User: How does this starting nanobody sit on its target, a DUF2442 domain-containing protein from Accumulibacter sp.?

Target: MDWEVLEARVLEHGRFHVKFADGLEGTVRFAPTAYRGVFAKLRDPEMFRQLYVNGYFVTWPGELDLAPDAMHHFIKESGEWLLQ

Nanobody: QVQLQESGGGLVAAGGSLRLSCAASGNTSGIFAMGWYRQAPGKERELVASILNGGGTRYADSVKGRFTISRDNAKNTVYLAMASLKPEDTAVYYCAARARLDGSDVPGMYQRKRYWGQGTQVTVSS

Predicted structure:
């Protein structure tokens, strides 16, 4: 699948780099407004750093997932996915 | 919320068969897997069988060849056909559903969640 995430690396609080199986790379960035609902806990930098790849998608402890197809789409279009 | 309703449990003689059913209701659109767990007195809850929306199945080694999981996707209902039952199969059987739900109002940000039924008793007499 084009959207398979191979690696994810935190760059700073609210920003991480990702590499997909098809060779696409880019960044995901959290706007301050994105820390809502169950994702509000990621406002804590220590919690944000705990992201990992689970099979083929990025997640955090607590089963907080980012959709890999959306991620791939926005990175392909503009080099980054801004969550806001 | 997802609600799970189990049925089909009961008392059966060793070597017998039972068929469990579990219907999911409520906000079911995010469910991507359903399955059965069991818990005998004094033991941890253990996976018995699971099925993905795409049809992939997994079974505990102790039930392979005797139990069959199946799913009617249109009804959001999962079934467990249990054959060649043994006293060791005696337990409360719990239906479980795994769902991907909106974790925030930002598209693409989800929380996976697991829901449990109330359980149904299966007792296998020797």
């Amino acid at each position: 699948m084009d959207w398979e995430v191979l690696e994810a690396r935190v760059l700073e609080h609210g920003r991480f780099h990702v590499k997909f199986a098809d060779g696409l790379e880019g960044t995901v960035r959290f706007a301050p407004t994105a820390y809502r609902g169950v994702f509000a806990k990621l406002r804590d930098p220590e919690m944000f750093r705990q992201l990992y790849v689970n099979g083929y998608f990025v997640t955090w402890p607590g089963e907080l997932d980012l959709a890999p197809d959306a991620m791939h789409h926005f990175i392909k279009e503009s080099g980054e996915w801004l969550l806001q | 919320q997802v609600q799970l309703q189990e049925s089909g449990g009961g008392l059966v003689a060793a070597g017998g068969s039972l068929r469990l059913s579990c219907a999911a209701s409520g906000n079911t659109s995010g469910i991507f897997a359903m399955g059965w767990y069991r818990q005998a007195p004094g033991k941890e809850r253990e996976l018995v069988a699971s099925i993905l929306n795409g049809g992939g199945t997994r079974y505990a080694d102790s039930v392979k060849g005797r139990f069959t999981i199946s799913r009617d996707n249109a009804k959001n209902t999962v079934y467990l056909a249990m054959a060649s039952l043994k006293p060791e199969d005696t337990a409360v059987y719990y239906c479980a559903a795994r769902a991907r739900l909106d974790g925030s109002d930002v598209p693409g940000m989800y929380q996976r969640k697991r829901y449990w039924g109330q359980g149904t008793q299966v007792t296998v007499s020797s």

Reply: It leans on CDR3. Numbered sequentially along each chain, binder residues 108 to 112 follow the target's strand from Glu63 to Ala67, and binder Met109 nestles among the target's Phe30, Phe39, Leu66 and Leu83. All structures and effects here are computed, from comparisons of predicted interfaces, and none is measured.

User: Take a binder mutant with alanine in place of Gly103, valine in place of Ser104, isoleucine in place of Gln111 and glutamate in place of Arg112. How does it fare?

Reply: On the target, Gly103 hydrogen-bonds to Val38, Ser104 touches Arg36, Gln111 meets Val38, Gly62 and Leu64, and Arg112 forms salt bridges with Glu63 and Asp65. Predicted binding is far weaker, with no reliable pose. Charge repulsion at 112 is plausible, though four substitutions share the blame.

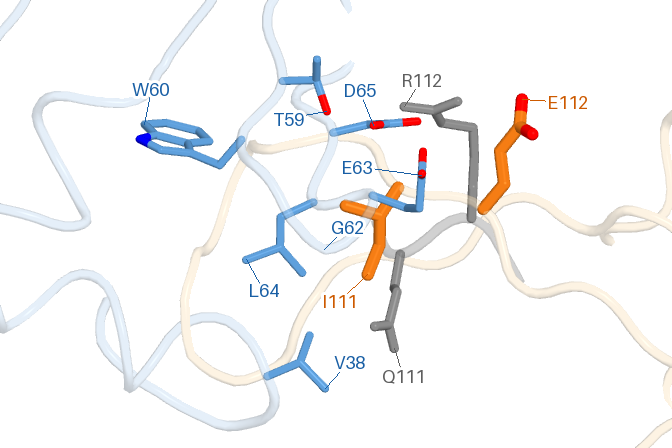
Glu112 and Ile111 overlaid on the earlier pose near target Val38, Glu63 and Asp65, with old side chains gray, new ones orange and target residues blue. In every panel, a dashed line is a polar contact in that particular model; the description keeps to bonds found in a majority of the models.

User: What about just phenylalanine in place of Arg112?

Reply: Besides its salt bridges, Arg112 lies against target Phe57 and hydrogen-bonds to Thr59. This mutant is a far poorer predicted binder and has no dependable pose. A ring apparently cannot replace those polar contacts.

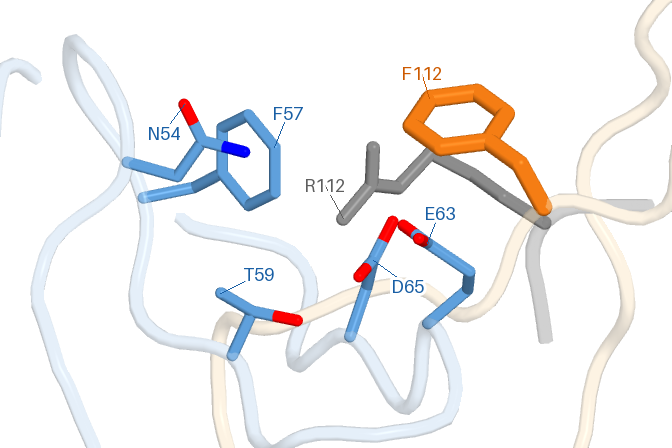
Phe112 overlaid on the earlier pose near target Phe57, Glu63 and Asp65.

User: And lysine in place of Tyr110, with tyrosine in place of Arg112?

Reply: Tyr110 pairs its backbone with target Asp65 and rests on Ala67, while Arg112 holds the acidic pair. Predicted affinity is lower, and the placement is uncertain. A positive charge two positions away does not seem to compensate for the arginine.

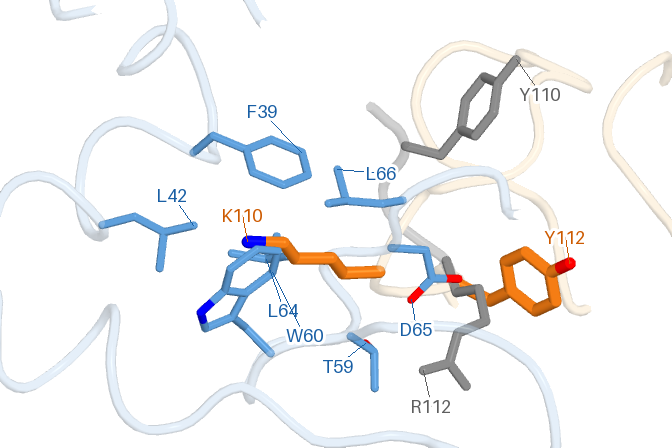
Tyr112 and Lys110 overlaid on the earlier pose near target Phe39, Thr59 and Asp65.

User: Suppose the charge stays, with lysine in place of Arg112?

Reply: The same links to target Phe57, Thr59, Glu63 and Asp65 are at stake. By the model, the mutant is far less likely to bind, and no trustworthy pose emerges. The site probably needs arginine's flat guanidinium group, which can stack and donate several hydrogen bonds at once.

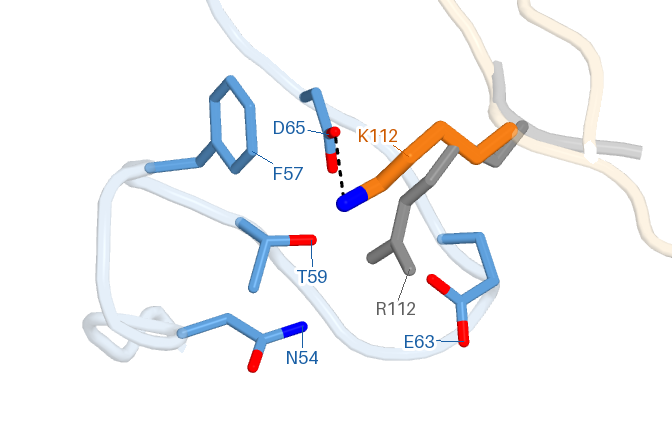
Lysine in place of Arg112 near target Phe57, Glu63 and Asp65.

User: How about leucine in place of Val106, phenylalanine in place of Gly108, leucine in place of Gln111 and histidine in place of Arg112?

Reply: Val106 grazes target Arg36, Leu83 and Gln84, Gly108 bonds to Ala67's backbone, and Gln111 and Arg112 flank Glu63. The modelled interface deteriorates. The pose shifts: Phe108 has no stable partner, Leu111 meets target Phe39, Leu64 and Leu66, and His112 moves to Asp65, Ala67, Pro68 and Asp69. The loop seems to have slipped along the strand, so the starting design remains the running best.

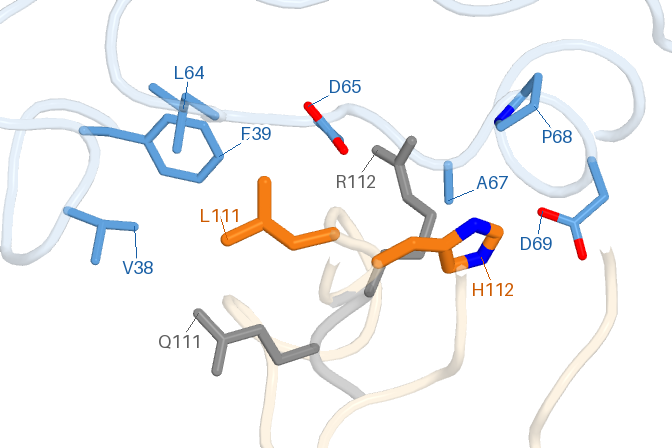
His112 and Leu111 near target Phe39, Asp65 and Asp69, with the old binder overlaid on the new pose.

User: What does aspartate in place of Arg114 do?

Reply: This CDR3 arginine has no lasting contact with the target. Predicted binding is stronger, making this the running best. Asp114 has no partner either. Binder Leu52 gains target Tyr56, while Gln111 leaves Leu64 and Arg112 loses its salt bridge to Glu63. These contacts do not explain the gain.

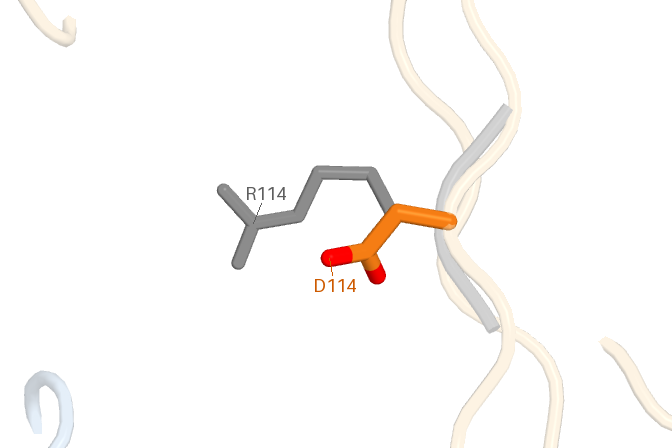
Aspartate in place of Arg114, with the old binder overlaid on the new pose and no target residue near enough to draw.

User: On that background, what about leucine in place of Arg112?

Reply: Arg112 still lies on target Phe57 and Glu63 and pairs with Asp65. Predicted affinity is far lower, without a convincing pose. Hydrophobic bulk seems a poor match for this acidic patch.

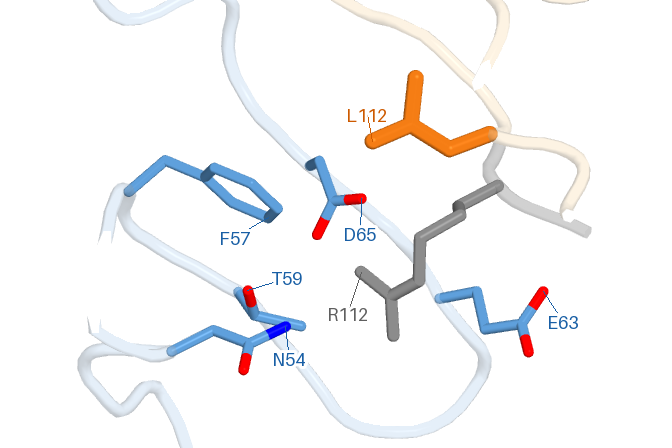
Leucine in place of Arg112 near target Phe57, Glu63 and Asp65.

User: And serine in place of Asp105, with asparagine in place of Tyr110?

Reply: Asp105 forms a salt bridge with target Arg36, and Tyr110 contacts Asp65 and Ala67. The mutant is a poorer predicted binder. Ser105 only hydrogen-bonds to Arg36, and Asn110 keeps the backbone bond but loses Ala67. Either loss could be responsible.

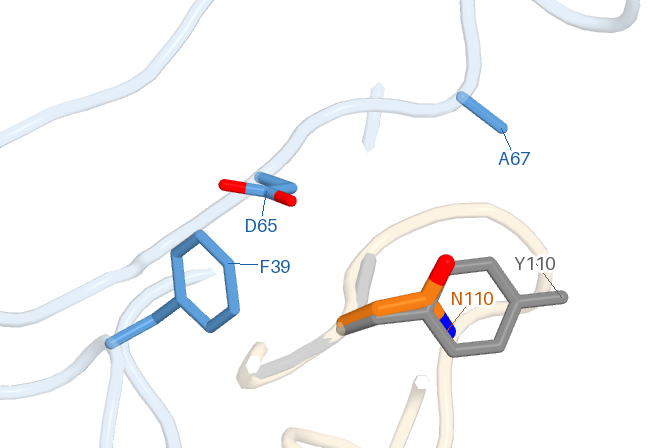
Asparagine in place of Tyr110 near target Phe39, Asp65 and Ala67.

User: What happens with lysine in place of Arg100?

Reply: Arg100, in CDR3, only brushes target Ala67 and Pro68. Predicted binding is about the same, and the running best stands. Lys100 makes no persistent contact, suggesting a peripheral position.

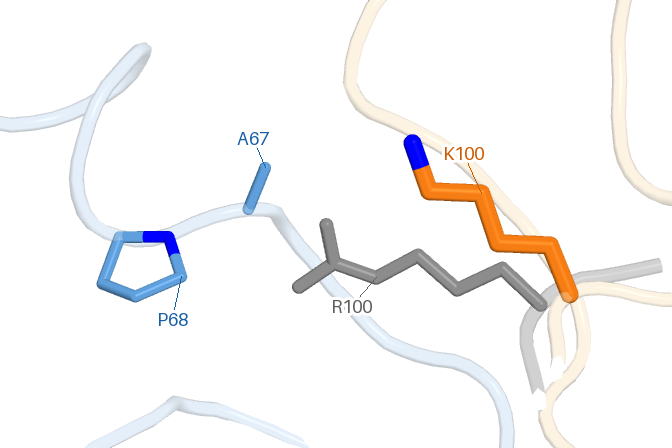
Lysine in place of Arg100 near target Ala67 and Pro68.

User: How about phenylalanine in place of Tyr110 and arginine in place of Gln111?

Reply: Tyr110 sits by target Asp65 and Ala67, and Gln111 touches Val38 and bonds to Gly62's backbone. The modelled interface deteriorates. Phe110 preserves the tyrosine's contacts, whereas Arg111 trades both of glutamine's for Leu64. That makes 111 the likelier cause, though it is not isolated.

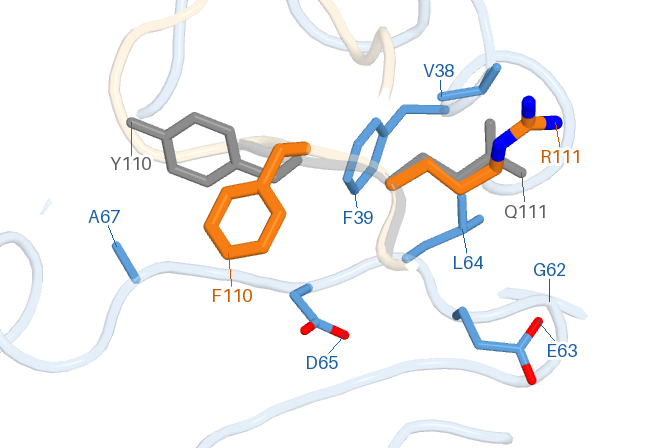
Phe110 and Arg111 near target Val38, Gly62, Leu64 and Ala67.

User: Consider tyrosine in place of Arg58, glutamate in place of Arg98, aspartate in place of Ser104 and methionine in place of Asp105.

Reply: Arg58, in CDR2, pairs with target Glu4 and touches Gly55. Arg98 skims Asn54 and Phe57, Ser104 is now free, and Asp105 pairs with Arg36. Predicted affinity is higher, and all four enter the running best. Tyr58 lies across target Glu4, Gly55 and Tyr56, and binder Leu47 also reaches Tyr56. The other three make little or no contact, and binder Asp114 now sits near the like-charged Glu63. Broader packing around Tyr56 may explain the gain, but this mutant cannot apportion credit.

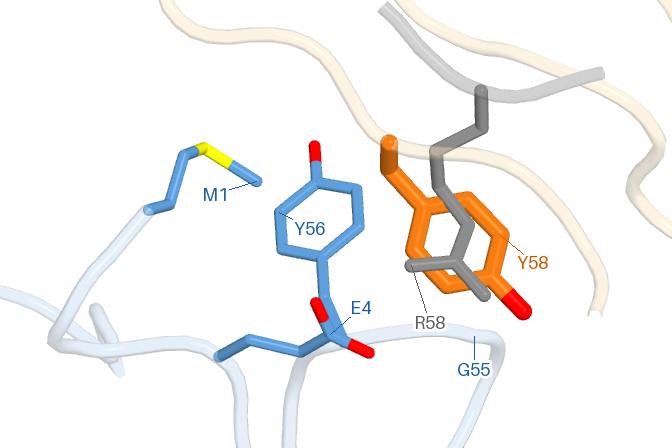
Tyrosine in place of Arg58 near target Met1, Glu4, Gly55 and Tyr56.

User: What about tryptophan in place of Ser50 and threonine in place of Gln111?

Reply: Ser50, in CDR2, grazes target Tyr56, while Gln111 contacts Val38, Gly62 and Leu64. The model finds this mutant far less likely to bind. Trp50 has no firm partner, Thr111 bonds only to Glu63's backbone, and binder Leu47 and Tyr58 lose packing. The bulky ring may disturb that patch, or threonine may be too short.

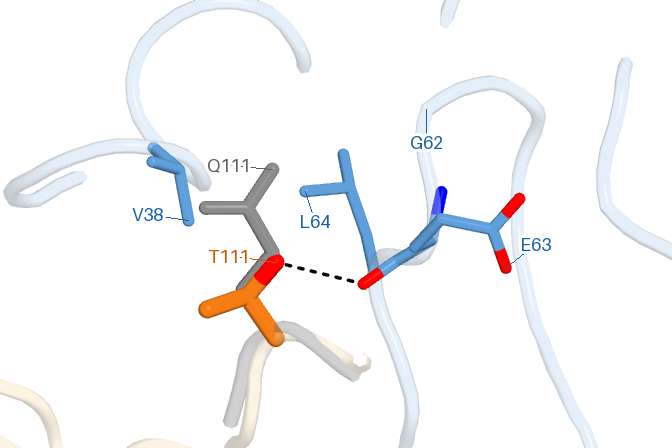
Threonine in place of Gln111 near target Val38, Gly62, Glu63 and Leu64.

User: And asparagine in place of both Leu52 and Tyr58, serine in place of Gly108 and leucine in place of Met109?

Reply: Leu52 touches target Met1, Trp3 and Tyr56, next to Tyr58's patch. Gly108 bonds to Ala67, and Met109 fills the hydrophobic pocket. Predicted binding is far weaker, with no credible pose. Both contact regions change together, so the cause is unresolved.

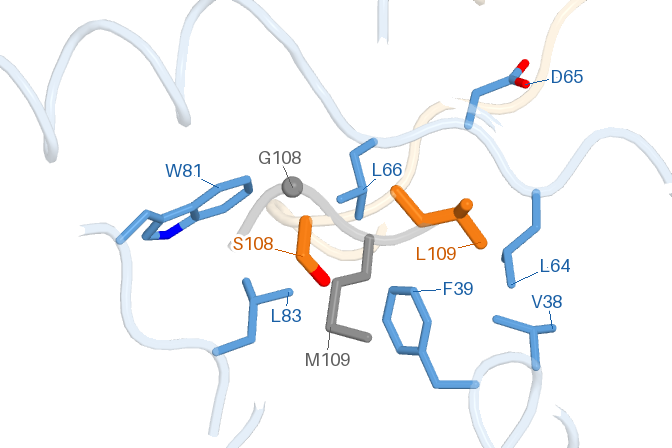
Leu109 and Ser108 near target Phe39, Leu66 and Leu83.

User: How does histidine in place of Tyr58 do, with asparagine in place of Met105?

Reply: Tyr58 covers target Glu4, Gly55 and Tyr56, while Met105 has no regular partner. This is a poorer predicted binder. His58 hydrogen-bonds to Glu4 and keeps Tyr56 but loses Gly55, and Asn105 just brushes Arg36. Binder Leu47 also leaves Tyr56. The smaller ring may cover too little.

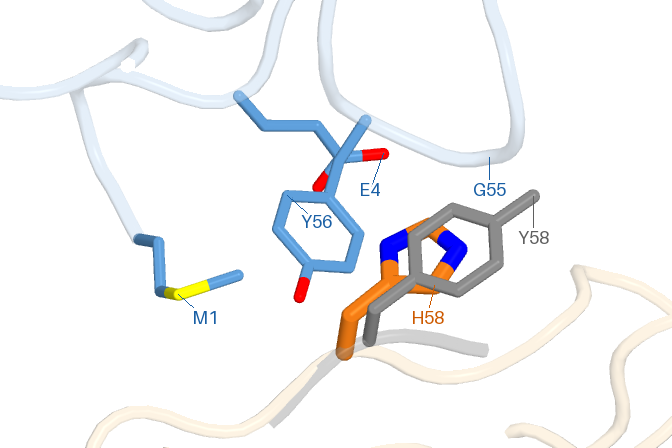
Histidine in place of Tyr58 near target Glu4, Gly55 and Tyr56.

User: And glycine in place of Tyr58, alone?

Reply: That removes the ring lying on target Glu4, Gly55 and Tyr56. The modelled interface deteriorates sharply. Gly58 scarcely reaches Met1, and binder Leu47 loses Tyr56, so the ring appears to hold this patch together.

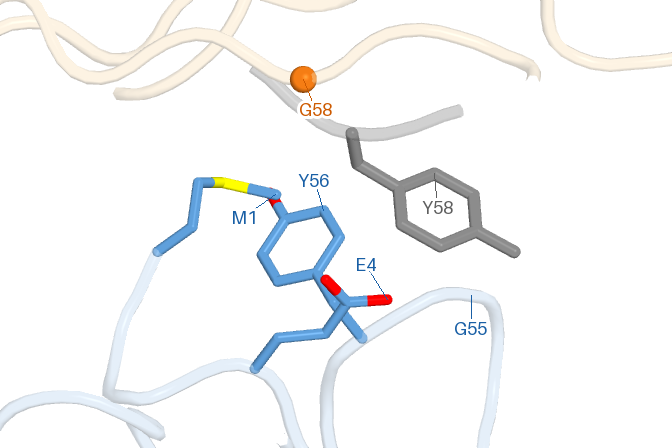
Glycine in place of Tyr58 near target Met1, Glu4, Gly55 and Tyr56.

User: What about glutamate in place of Tyr58 and isoleucine in place of Met105?

Reply: Again Tyr58 is packed on that patch and Met105 is free. Predicted affinity is much lower. Glu58 keeps no steady contact, and Ile105 only skims target Arg36. Repulsion from target Glu4 may compound the loss of the ring.

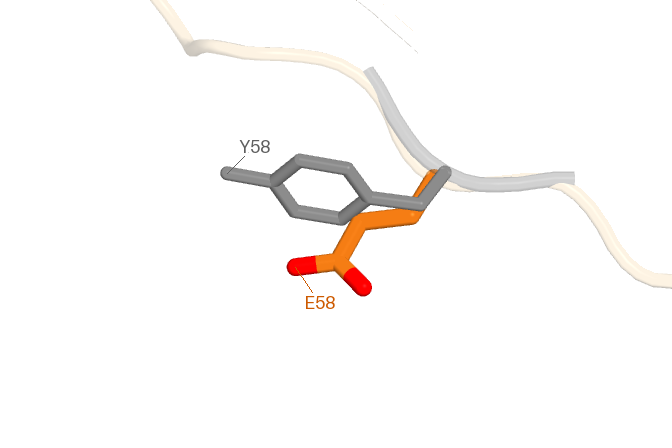
Glutamate in place of Tyr58, with the old binder overlaid on the new pose and no target residue near enough to draw.

User: What if the original residue returns, with arginine in place of Tyr58?

Reply: Tyr58's contacts with target Glu4, Gly55 and Tyr56 are the only ones directly altered. Predicted binding is weaker. Arg58 keeps just Tyr56, without its former salt bridge, and binder Leu47 loses its contact. This isolates tyrosine's advantage here, probably its broad, flat face.

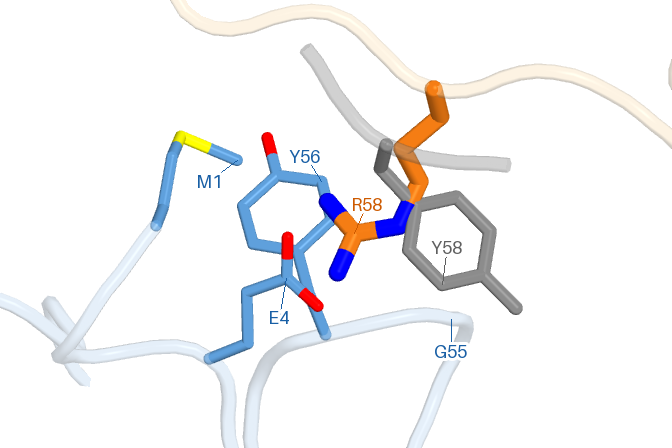
Arginine in place of Tyr58 near target Glu4, Gly55 and Tyr56.

User: And aspartate in place of Gly54, with tryptophan in place of Tyr58?

Reply: Binder Gly54 has no steady partner, and Tyr58 spans its usual patch. The mutant is a better predicted binder and becomes the running best. Trp58 keeps that packing, adds target Met1 and hydrogen-bonds to Glu4, while Asp54 stays free. Binder Asp104, Met105 and Val106 gain target Arg36, Phe39 and Ala34 respectively, though Gln111 loses Gly62 and Leu64. The larger ring is the likely contributor, but it is not tested alone.

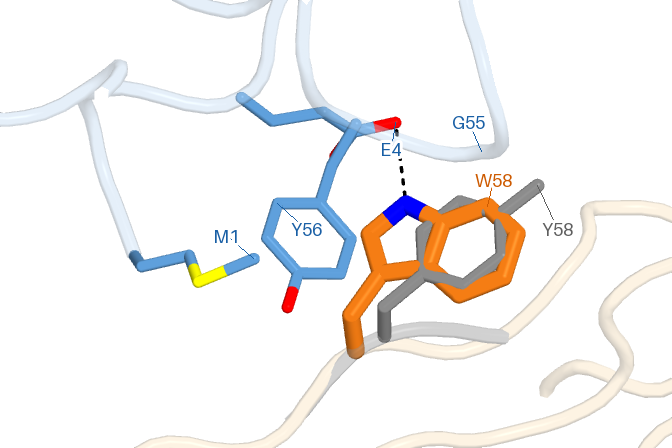
Tryptophan in place of Tyr58 near target Met1, Glu4, Gly55 and Tyr56.

User: Which design is best overall?

Reply: That one, which carries Asp54, Trp58, Glu98, Asp104, Met105 and Asp114. Its predicted binding is far stronger than the start's, and its interface is modelled with confidence.

Final nanobody: QVQLQESGGGLVAAGGSLRLSCAASGNTSGIFAMGWYRQAPGKERELVASILNDGGTWYADSVKGRFTISRDNAKNTVYLAMASLKPEDTAVYYCAAEARLDGDMVPGMYQRKDYWGQGTQVTVSS

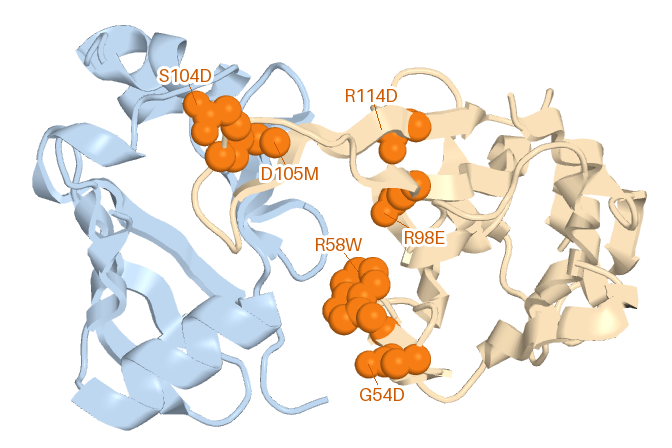
The whole final complex, with the target pale blue, the binder pale orange and side chains that differ from the start as orange spheres.

User: So what does this target want from a binder?

Reply: The predictions favor arginine at binder position 112, against target Phe57, Glu63 and Asp65, and a large aromatic at 58, over Glu4, Gly55 and Tyr56, with Leu47 and Leu52 packing nearby. They favor retaining the backbone bonds of Gly108 and Tyr110, Met109 in its hydrophobic pocket and Gln111 on target Val38, although these are only changed in combinations. Aspartate is preferred to arginine at 114, for unclear reasons. They disfavor every replacement tried for Arg112, even lysine, and small or charged residues at 58.